The binder covers a surface made of helices, short strands and the loops beside them, on a transcriptional repressor from Roseibacillus, or possibly one domain of it. It is a 94-residue minibinder that meets this surface mainly through its first two helices. Every structure here is computed, and every outcome is a predicted change in binding that nobody has measured.

Target: MERCEHGHYVCADTILARAKEAGLRKTKALQAVVTALAEEGTPMPLNDLEKAPGVAGLCDRTTLFRLLNRLSEHGLVRRLGLHERAAYFTLAMPGGHHDYLICKDCGSVEILELACPVKELEEEVARTSGYRNLYHELEIYGVCPACHG

Starting binder: GREGLEDYLEFLEQIAANLDFEDYEDDPEDAAEFLEDVAYFTGDEELRALAARVREALRGTSDEDEARAILRRAFPEMRRIFDAKLERLRRRLQ

A model of the two together, with the target as the first chain:
């Protein structure tokens, strides 16, 4: 996992550059949302994103979800959570990834803080397949303590 | 645990309060895109089906007044589908 020059796991400047390449207009709303997601570093629920510094009061909810749709369509953000249960958002980058724990009942999302067990597997797959630039994303589904409790 | 669902439901309830065609009346294409965006955001198959039917009907007309009529009829249906989704989510919090 790489950090940018500002210590973030996924750098806002990189995502904004990719958005421009994809044809998205660099609006204040786009910059604010991408910056908030980069500074958080973990998947954000919608209400937290709406209230984030720099985002709050800048765009209404309709503008926000439509912007997130566009970013998601271009692979610049990743939506986590079951569509029937939740919406969490985090920045998406090739080579920049997190492992997630997702409750199938309530849709809550957590970053797994464990050392990634898949790195050795990726190295073996690269060696045996000849593929380069491998990455993975791991989502583990279960029932959280609040839901089964 | 229930925070994800509560957050999502709260967000959707605010969207539901603004599903009035009058807000999009001046721009039928934007109204259609809004419907498509709601369908995409929710992942709801009924909303996707509605959005697809509306888009197909719009391809069959170049008359802006006819386009408005198509969208004016579609928004109440979108609201019904959306409200039913909200009720199901509310029950899961019970």

Each design makes one or two swaps in the best design so far and is compared with it.

What happens when the binder's tyrosine 40 changes to phenylalanine?

Result: The swap is predicted to be very damaging. Tyr40, in the second helix, lies against the target's Asn69 and Glu73, while the variant has no reliable placement. Only a hydroxyl is removed, which may suit these polar neighbors, but it makes no hydrogen bond to the target here, so the contacts leave the loss unexplained.

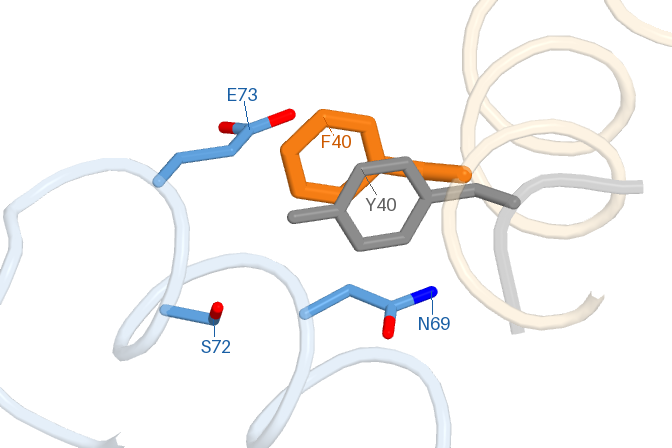
Tyrosine 40 to phenylalanine near Asn69, Ser72 and Glu73, with the old side chain gray, the new one orange and target residues blue. Each close-up shows one of several predicted models, with close polar atoms joined by dashes; some don't hold up in repeat predictions, and the text doesn't count them.

What about phenylalanine 11 to leucine, in the first helix?

Result: This is predicted to be severely damaging. The binder's Phe11 nestles among the target's Leu46, Arg61, Leu64 and Phe65, and with leucine no convincing complex emerges. Leucine is also hydrophobic, so the ring's size and flat shape probably matter.

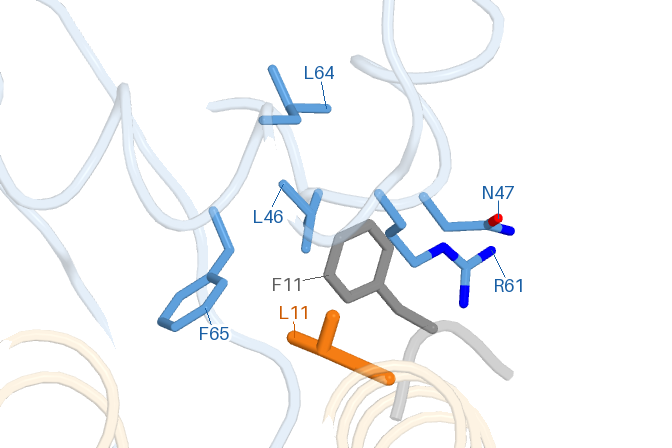
Phenylalanine 11 to leucine near the target's Leu46, Arg61, Leu64 and Phe65.

How does a design with tyrosine 24 to phenylalanine and phenylalanine 41 to valine fare?

Result: The pair is predicted to be strongly damaging. The binder's loop residue 24 only grazes the target either way. In the second helix, Phe41 rests on the target's Leu46, Phe65, Asn69 and Phe89, whereas valine keeps only Phe65 and a backbone hydrogen bond to Arg79. The binder's Asp7 and Tyr8 lose hydrogen bonds too. Reduced packing may contribute, but neither swap is isolated.

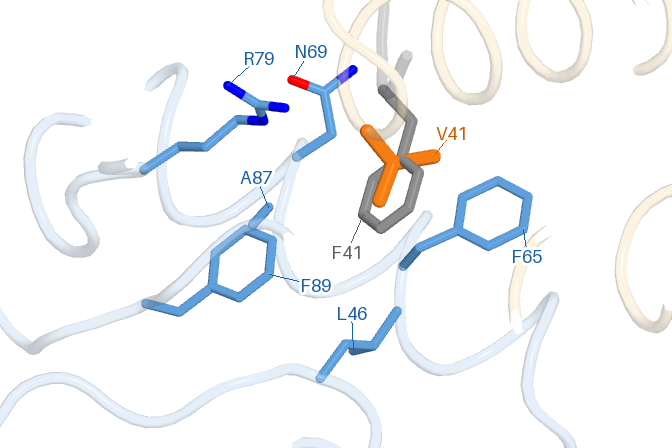
Phenylalanine 41 to valine near the target's Leu46, Phe65, Asn69, Arg79 and Phe89.

What follows from tyrosine 8 to lysine together with phenylalanine 34 to leucine?

Result: Together they are predicted to be very damaging. The binder's Tyr8 hydrogen-bonds to the target's Arg79 and the backbone of His83, and lines the loop from His83 to Ala87. Its Phe34 covers the target's Thr62, Phe65 and Arg66. The variant cannot be placed with confidence. Losing either ring could be responsible, as could bringing lysine near arginines.

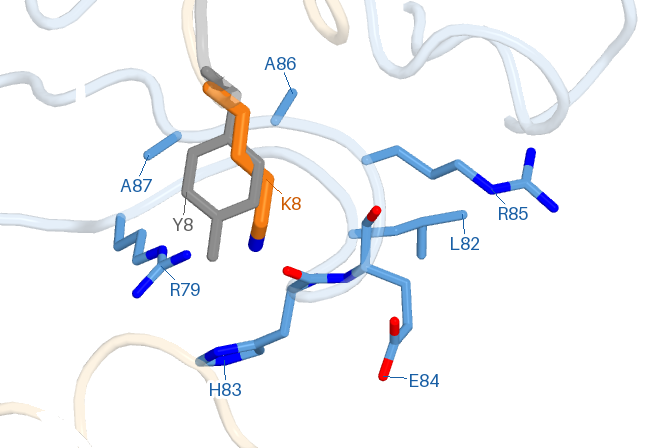
Tyrosine 8 to lysine, laid onto the earlier pose, near the target's Arg79 and Leu82 through Ala87.

Does the binder's glutamate 45 to arginine make a difference?

Result: It is predicted to be tolerated, with essentially no change. Neither side chain at this third-helix position keeps contact with the target, which likely explains why reversing the charge matters so little. The swap is not kept.

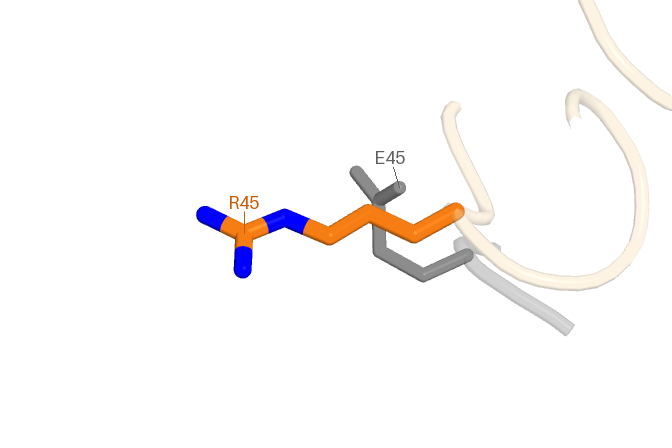
Glutamate 45 to arginine, with no target residue close enough to draw.

And aspartate 37 to tyrosine, in the second helix?

Result: The change is predicted to be highly damaging. The binder's Asp37 forms salt bridges with the target's Arg66 and Arg70, plus a backbone hydrogen bond to Asn69. With tyrosine, no dependable binding arrangement appears. A bulky neutral ring presumably cannot replace a carboxylate beside these positive charges.

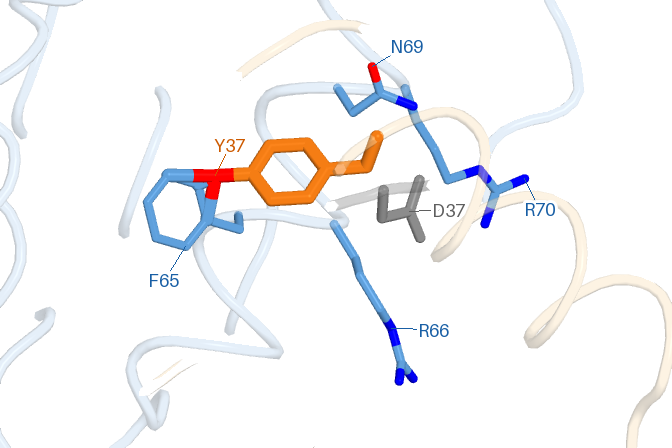
Aspartate 37 to tyrosine near the target's Phe65, Arg66, Asn69 and Arg70.

What does aspartate 7 to isoleucine do?

Result: This swap is predicted to be severely damaging. From the first helix, the binder's Asp7 touches the target's Pro45 and hydrogen-bonds to Asn47 and to the backbone of Leu46 and Asn47. The variant's position is uncertain. Isoleucine's side chain accepts no hydrogen bonds, so it probably leaves these polar groups unsatisfied.

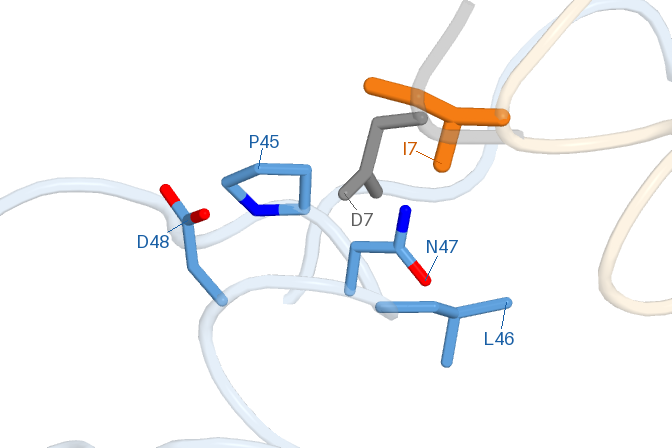
Aspartate 7 to isoleucine near the target's Pro45, Leu46, Asn47 and Asp48.

Where does glutamate 10 to tryptophan, with aspartate 30 to asparagine, lead?

Result: The combination is predicted to be very damaging. The binder's Glu10 hydrogen-bonds to the target's Asn47 and, through its backbone, to Arg61, while its Asp30 pairs with the target's Arg66. No credible complex remains. Both swaps remove negative charge near arginines and one adds bulk, so the cause cannot be singled out.

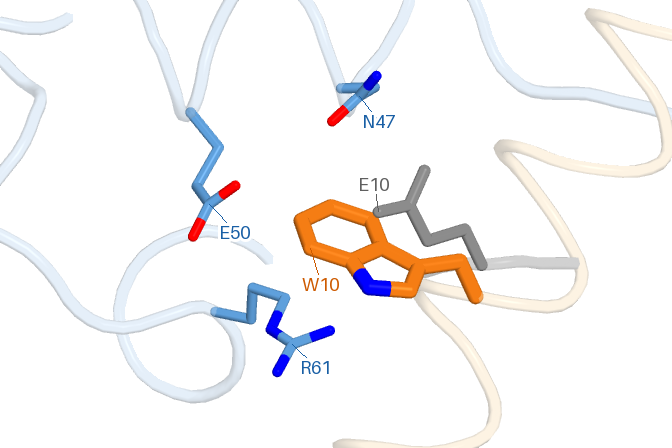
Glutamate 10 to tryptophan near the target's Asn47, Glu50 and Arg61.

What of leucine 5 to phenylalanine, early in the first helix?

Result: The swap is predicted to be advantageous, and this becomes the best design so far. The binder's Leu5 leans on the target's Arg85 and shares a backbone hydrogen bond with Cys106. Phenylalanine keeps the Arg85 contact but loses that bond. An aromatic face may suit arginine better, though no new contact accounts for the gain.

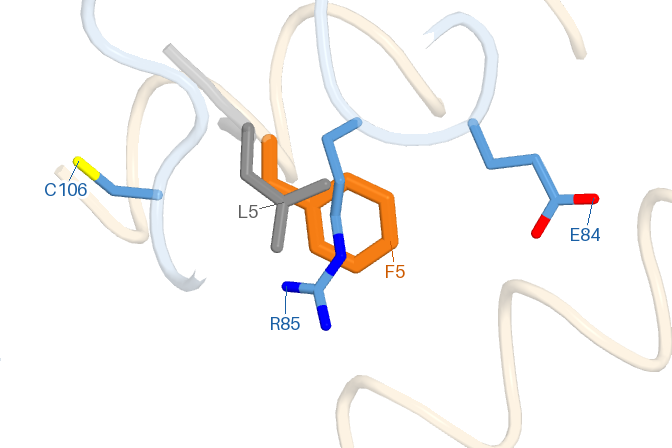
Leucine 5 to phenylalanine near the target's Glu84, Arg85 and Cys106.

With Phe5 in place, how do glutamate 10 to alanine and phenylalanine 41 to valine perform?

Result: They are predicted to be strongly damaging. Beforehand, the binder's Glu10 only brushes the target's Arg61, and its Phe41 contacts Leu46, Phe65 and Asn69, with a backbone bond to Arg79. Afterward the binder finds no settled position. Lost charge, lost packing or both could be the reason.

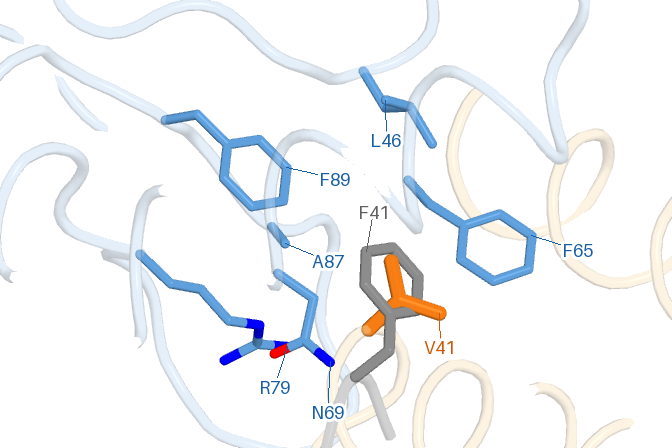
Phenylalanine 41 to valine near the target's Leu46, Phe65, Asn69 and Arg79.

What comes of glycine 4 to valine?

Result: This is predicted to be advantageous, and Val4 joins Phe5 in the best design so far. The binder's Gly4 hardly reaches the target's Arg85, whereas valine sits against Tyr88 on a target strand. A small hydrophobic side chain plausibly adds packing where glycine offers almost none.

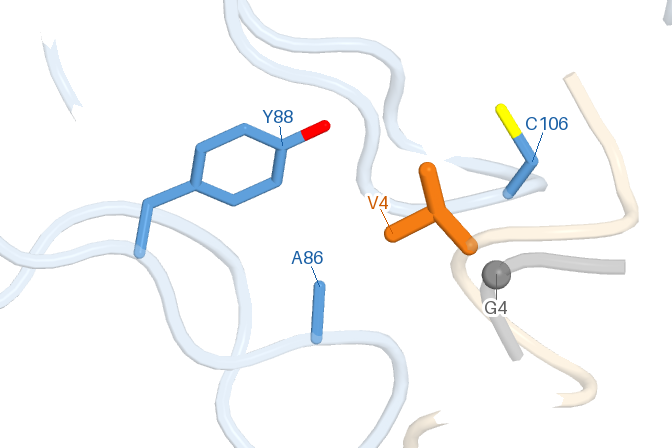
Glycine 4 to valine near the target's Ala86, Tyr88 and Cys106.

How about glutamine 14 to serine alongside phenylalanine 41 to valine?

Result: The pair is predicted to be advantageous, and both swaps enter the best design so far. The binder's Gln14 rests against the target's Arg61, and serine adds a hydrogen bond to it. Phe41 by now has only its Phe65 contact and backbone bond to Arg79, and valine preserves both. The binder's Val4 also gains the target's Pro45 and its Phe5 gains Leu82 and Ala86, while its Tyr8 leaves His83 and Glu84.

Valine 41 also appeared in two designs predicted to be damaging, with different partner swaps and more ring contacts to lose. Context seems to matter, and neither swap here can take sole credit.

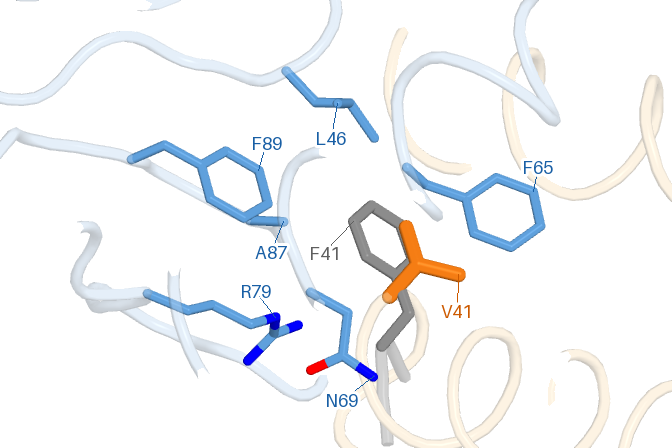
Phenylalanine 41 to valine near the target's Leu46, Phe65, Arg79 and Phe89.

What is the effect of isoleucine 15 to alanine?

Result: It is predicted to be very damaging. The binder's Ile15, in the first helix, presses on the target's Phe65, which alanine scarcely reaches. The binder's Phe5 also loses the target's Leu82, Ala86 and Cys106. A methyl group seems too small to cover the exposed ring.

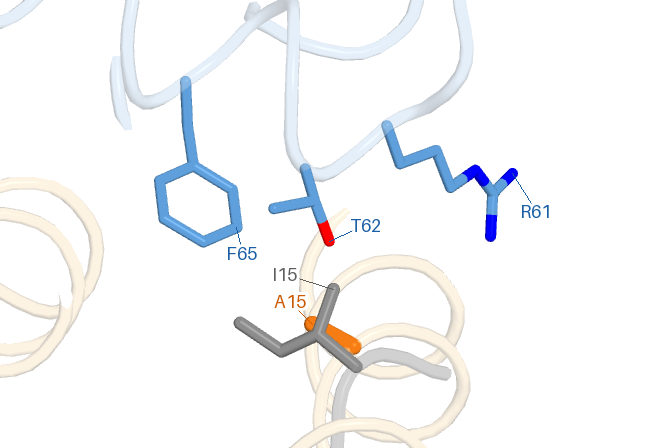
Isoleucine 15 to alanine near the target's Arg61, Thr62 and Phe65.

How does aspartate 37 to methionine turn out?

Result: This swap is predicted to be highly damaging. Like the binder's Asp37, methionine touches the target's Phe65 and Arg66, but it forfeits the salt bridges to Arg66 and Arg70 and a hydrogen bond to Asn69. Removing a like charge near the target's Glu73 does not compensate. Taken with tyrosine, this suggests that the position needs its negative charge.

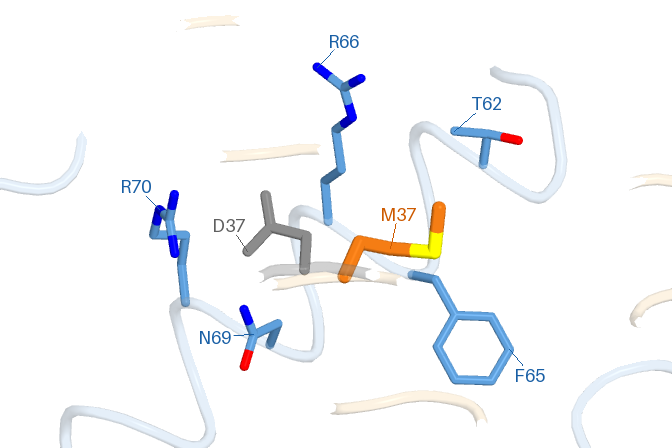
Aspartate 37 to methionine near the target's Phe65, Arg66, Asn69 and Arg70.

What happens with phenylalanine 11 to arginine and tyrosine 24 to serine?

Result: The two are predicted to be severely damaging. The binder's Phe11 now contacts the target's Leu46, Asn47, Arg61 and Phe65, while its Tyr24 only skims Thr62 and Arg66. The variant yields no trustworthy placement. A positive charge in a largely hydrophobic site beside Arg61 is the likelier cause, though it is not tested alone.

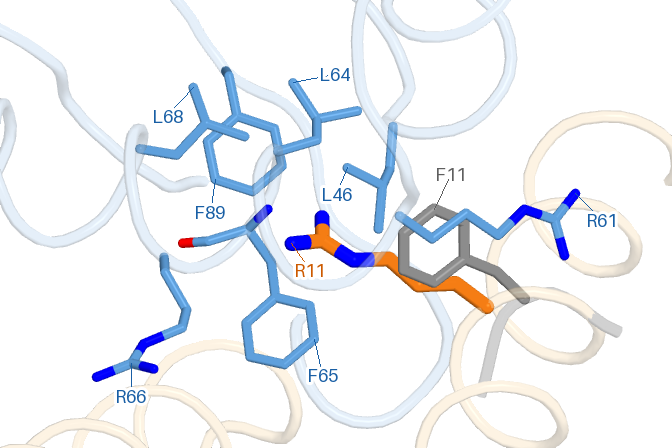
Phenylalanine 11 to arginine, laid onto the earlier pose, near the target's Leu46, Arg61 and Phe65.

And phenylalanine 11 to aspartate?

Result: This is predicted to be very damaging. The binder's new Asp11 makes a salt bridge with the target's Arg61 but gives up the ring's contacts with Leu46, Asn47 and Phe65. Its Val4 also slips off the target's Pro45 and Tyr88. As with leucine and arginine, the missing ring is the likely problem, and an ion pair does not make up for it.

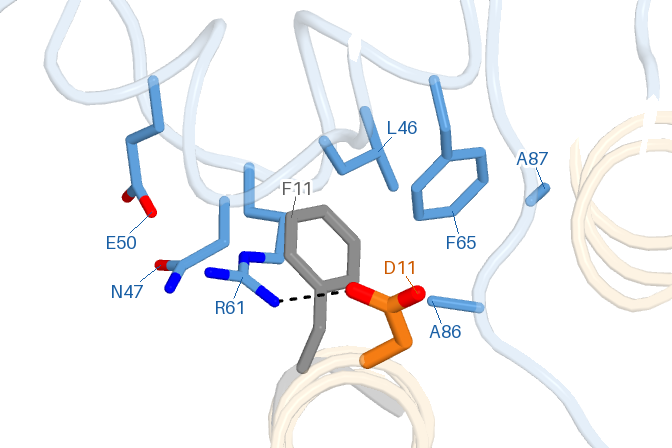
Phenylalanine 11 to aspartate near the target's Leu46, Asn47, Arg61 and Phe65.

What does phenylalanine 34 to glutamate bring?

Result: The swap is predicted to be strongly damaging. The binder's Phe34, in the second helix, spans the target's Thr62, Phe65 and Arg66. Glutamate loses Phe65, barely meets the others and forms no salt bridge with Arg66. The position appears to need broad nonpolar coverage, which would also fit the earlier design carrying leucine here.

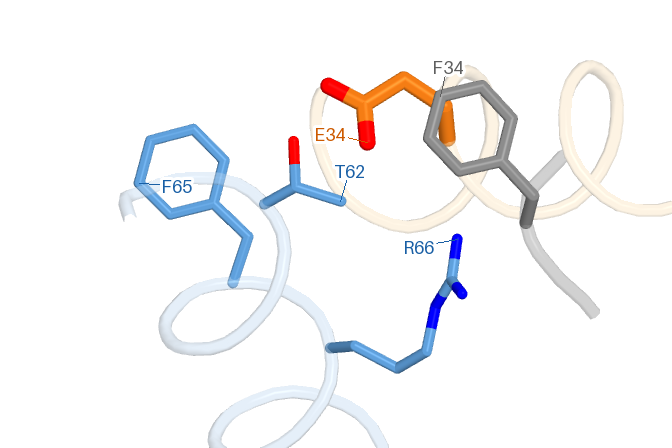
Phenylalanine 34 to glutamate near the target's Thr62, Phe65 and Arg66.

How do aspartate 30 to glutamate and lysine 85 to tyrosine fare together?

Result: They are predicted to be very damaging. The binder's Asp30 holds the target's Arg66 through a salt bridge and a backbone hydrogen bond, and its Lys85, in the fourth helix, bonds to the backbone of the target's Glu84. The variant has no reliable fit. Glutamate keeps the charge but may be too long, or the loss of lysine may be responsible.

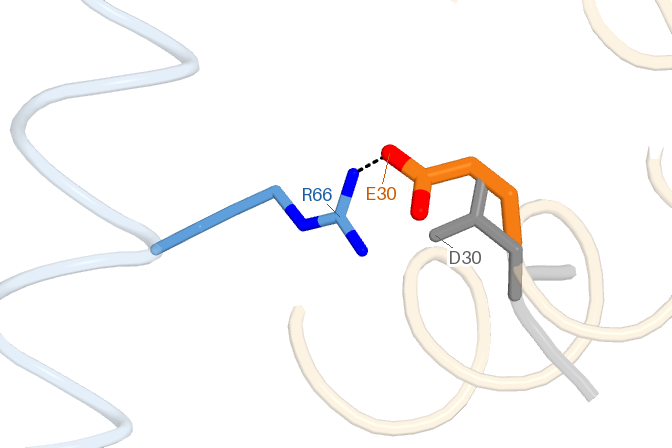
Aspartate 30 to glutamate near the target's Arg66.

The best design overall carries glycine 4 to valine, leucine 5 to phenylalanine, glutamine 14 to serine and phenylalanine 41 to valine. It is predicted to bind far better than the starting binder, with a confidently modelled interface.

Final binder: GREVFEDYLEFLESIAANLDFEDYEDDPEDAAEFLEDVAYVTGDEELRALAARVREALRGTSDEDEARAILRRAFPEMRRIFDAKLERLRRRLQ

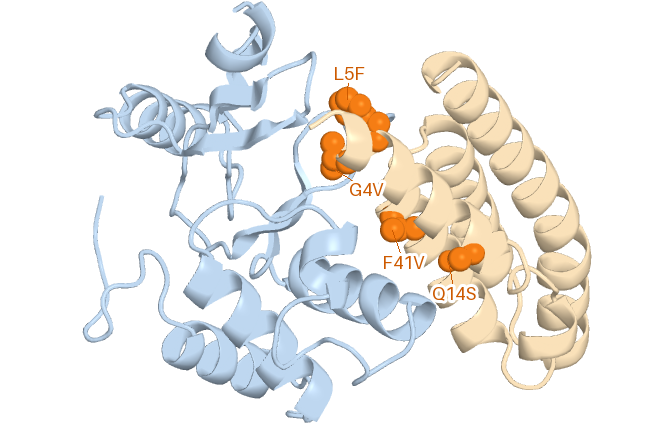
The whole final complex, with the target pale blue, the binder pale orange and side chains that differ from the start as orange spheres.

So what does this target want from a binder? The predictions favor hydrophobic cover around the target's Phe65, with aromatic rings at binder positions 11 and 34 and a substantial aliphatic side chain at 15. Valine serves at 41, at least alongside Ser14. At the binder's tip, they favor Val4 against the target's Pro45 and Tyr88, and Phe5 along the loop bearing Arg85.

Around that core they favor specific polar partners: the binder's Asp37 for the target's Arg66 and Arg70, Asp7 beside Asn47, and Tyr40, which in the final model hydrogen-bonds to the target's Ser72. The binder's Tyr8, Glu10, Asp30 and Lys85 also look worth keeping, and its Ser14 suits the target's Arg61, although these were changed only in pairs.

The predictions argue against shrinking or charging the side chains at binder positions 11 and 34, trimming 15 to alanine, replacing aspartate at 7 or 37 with a hydrophobic residue, and removing the hydroxyl at 40.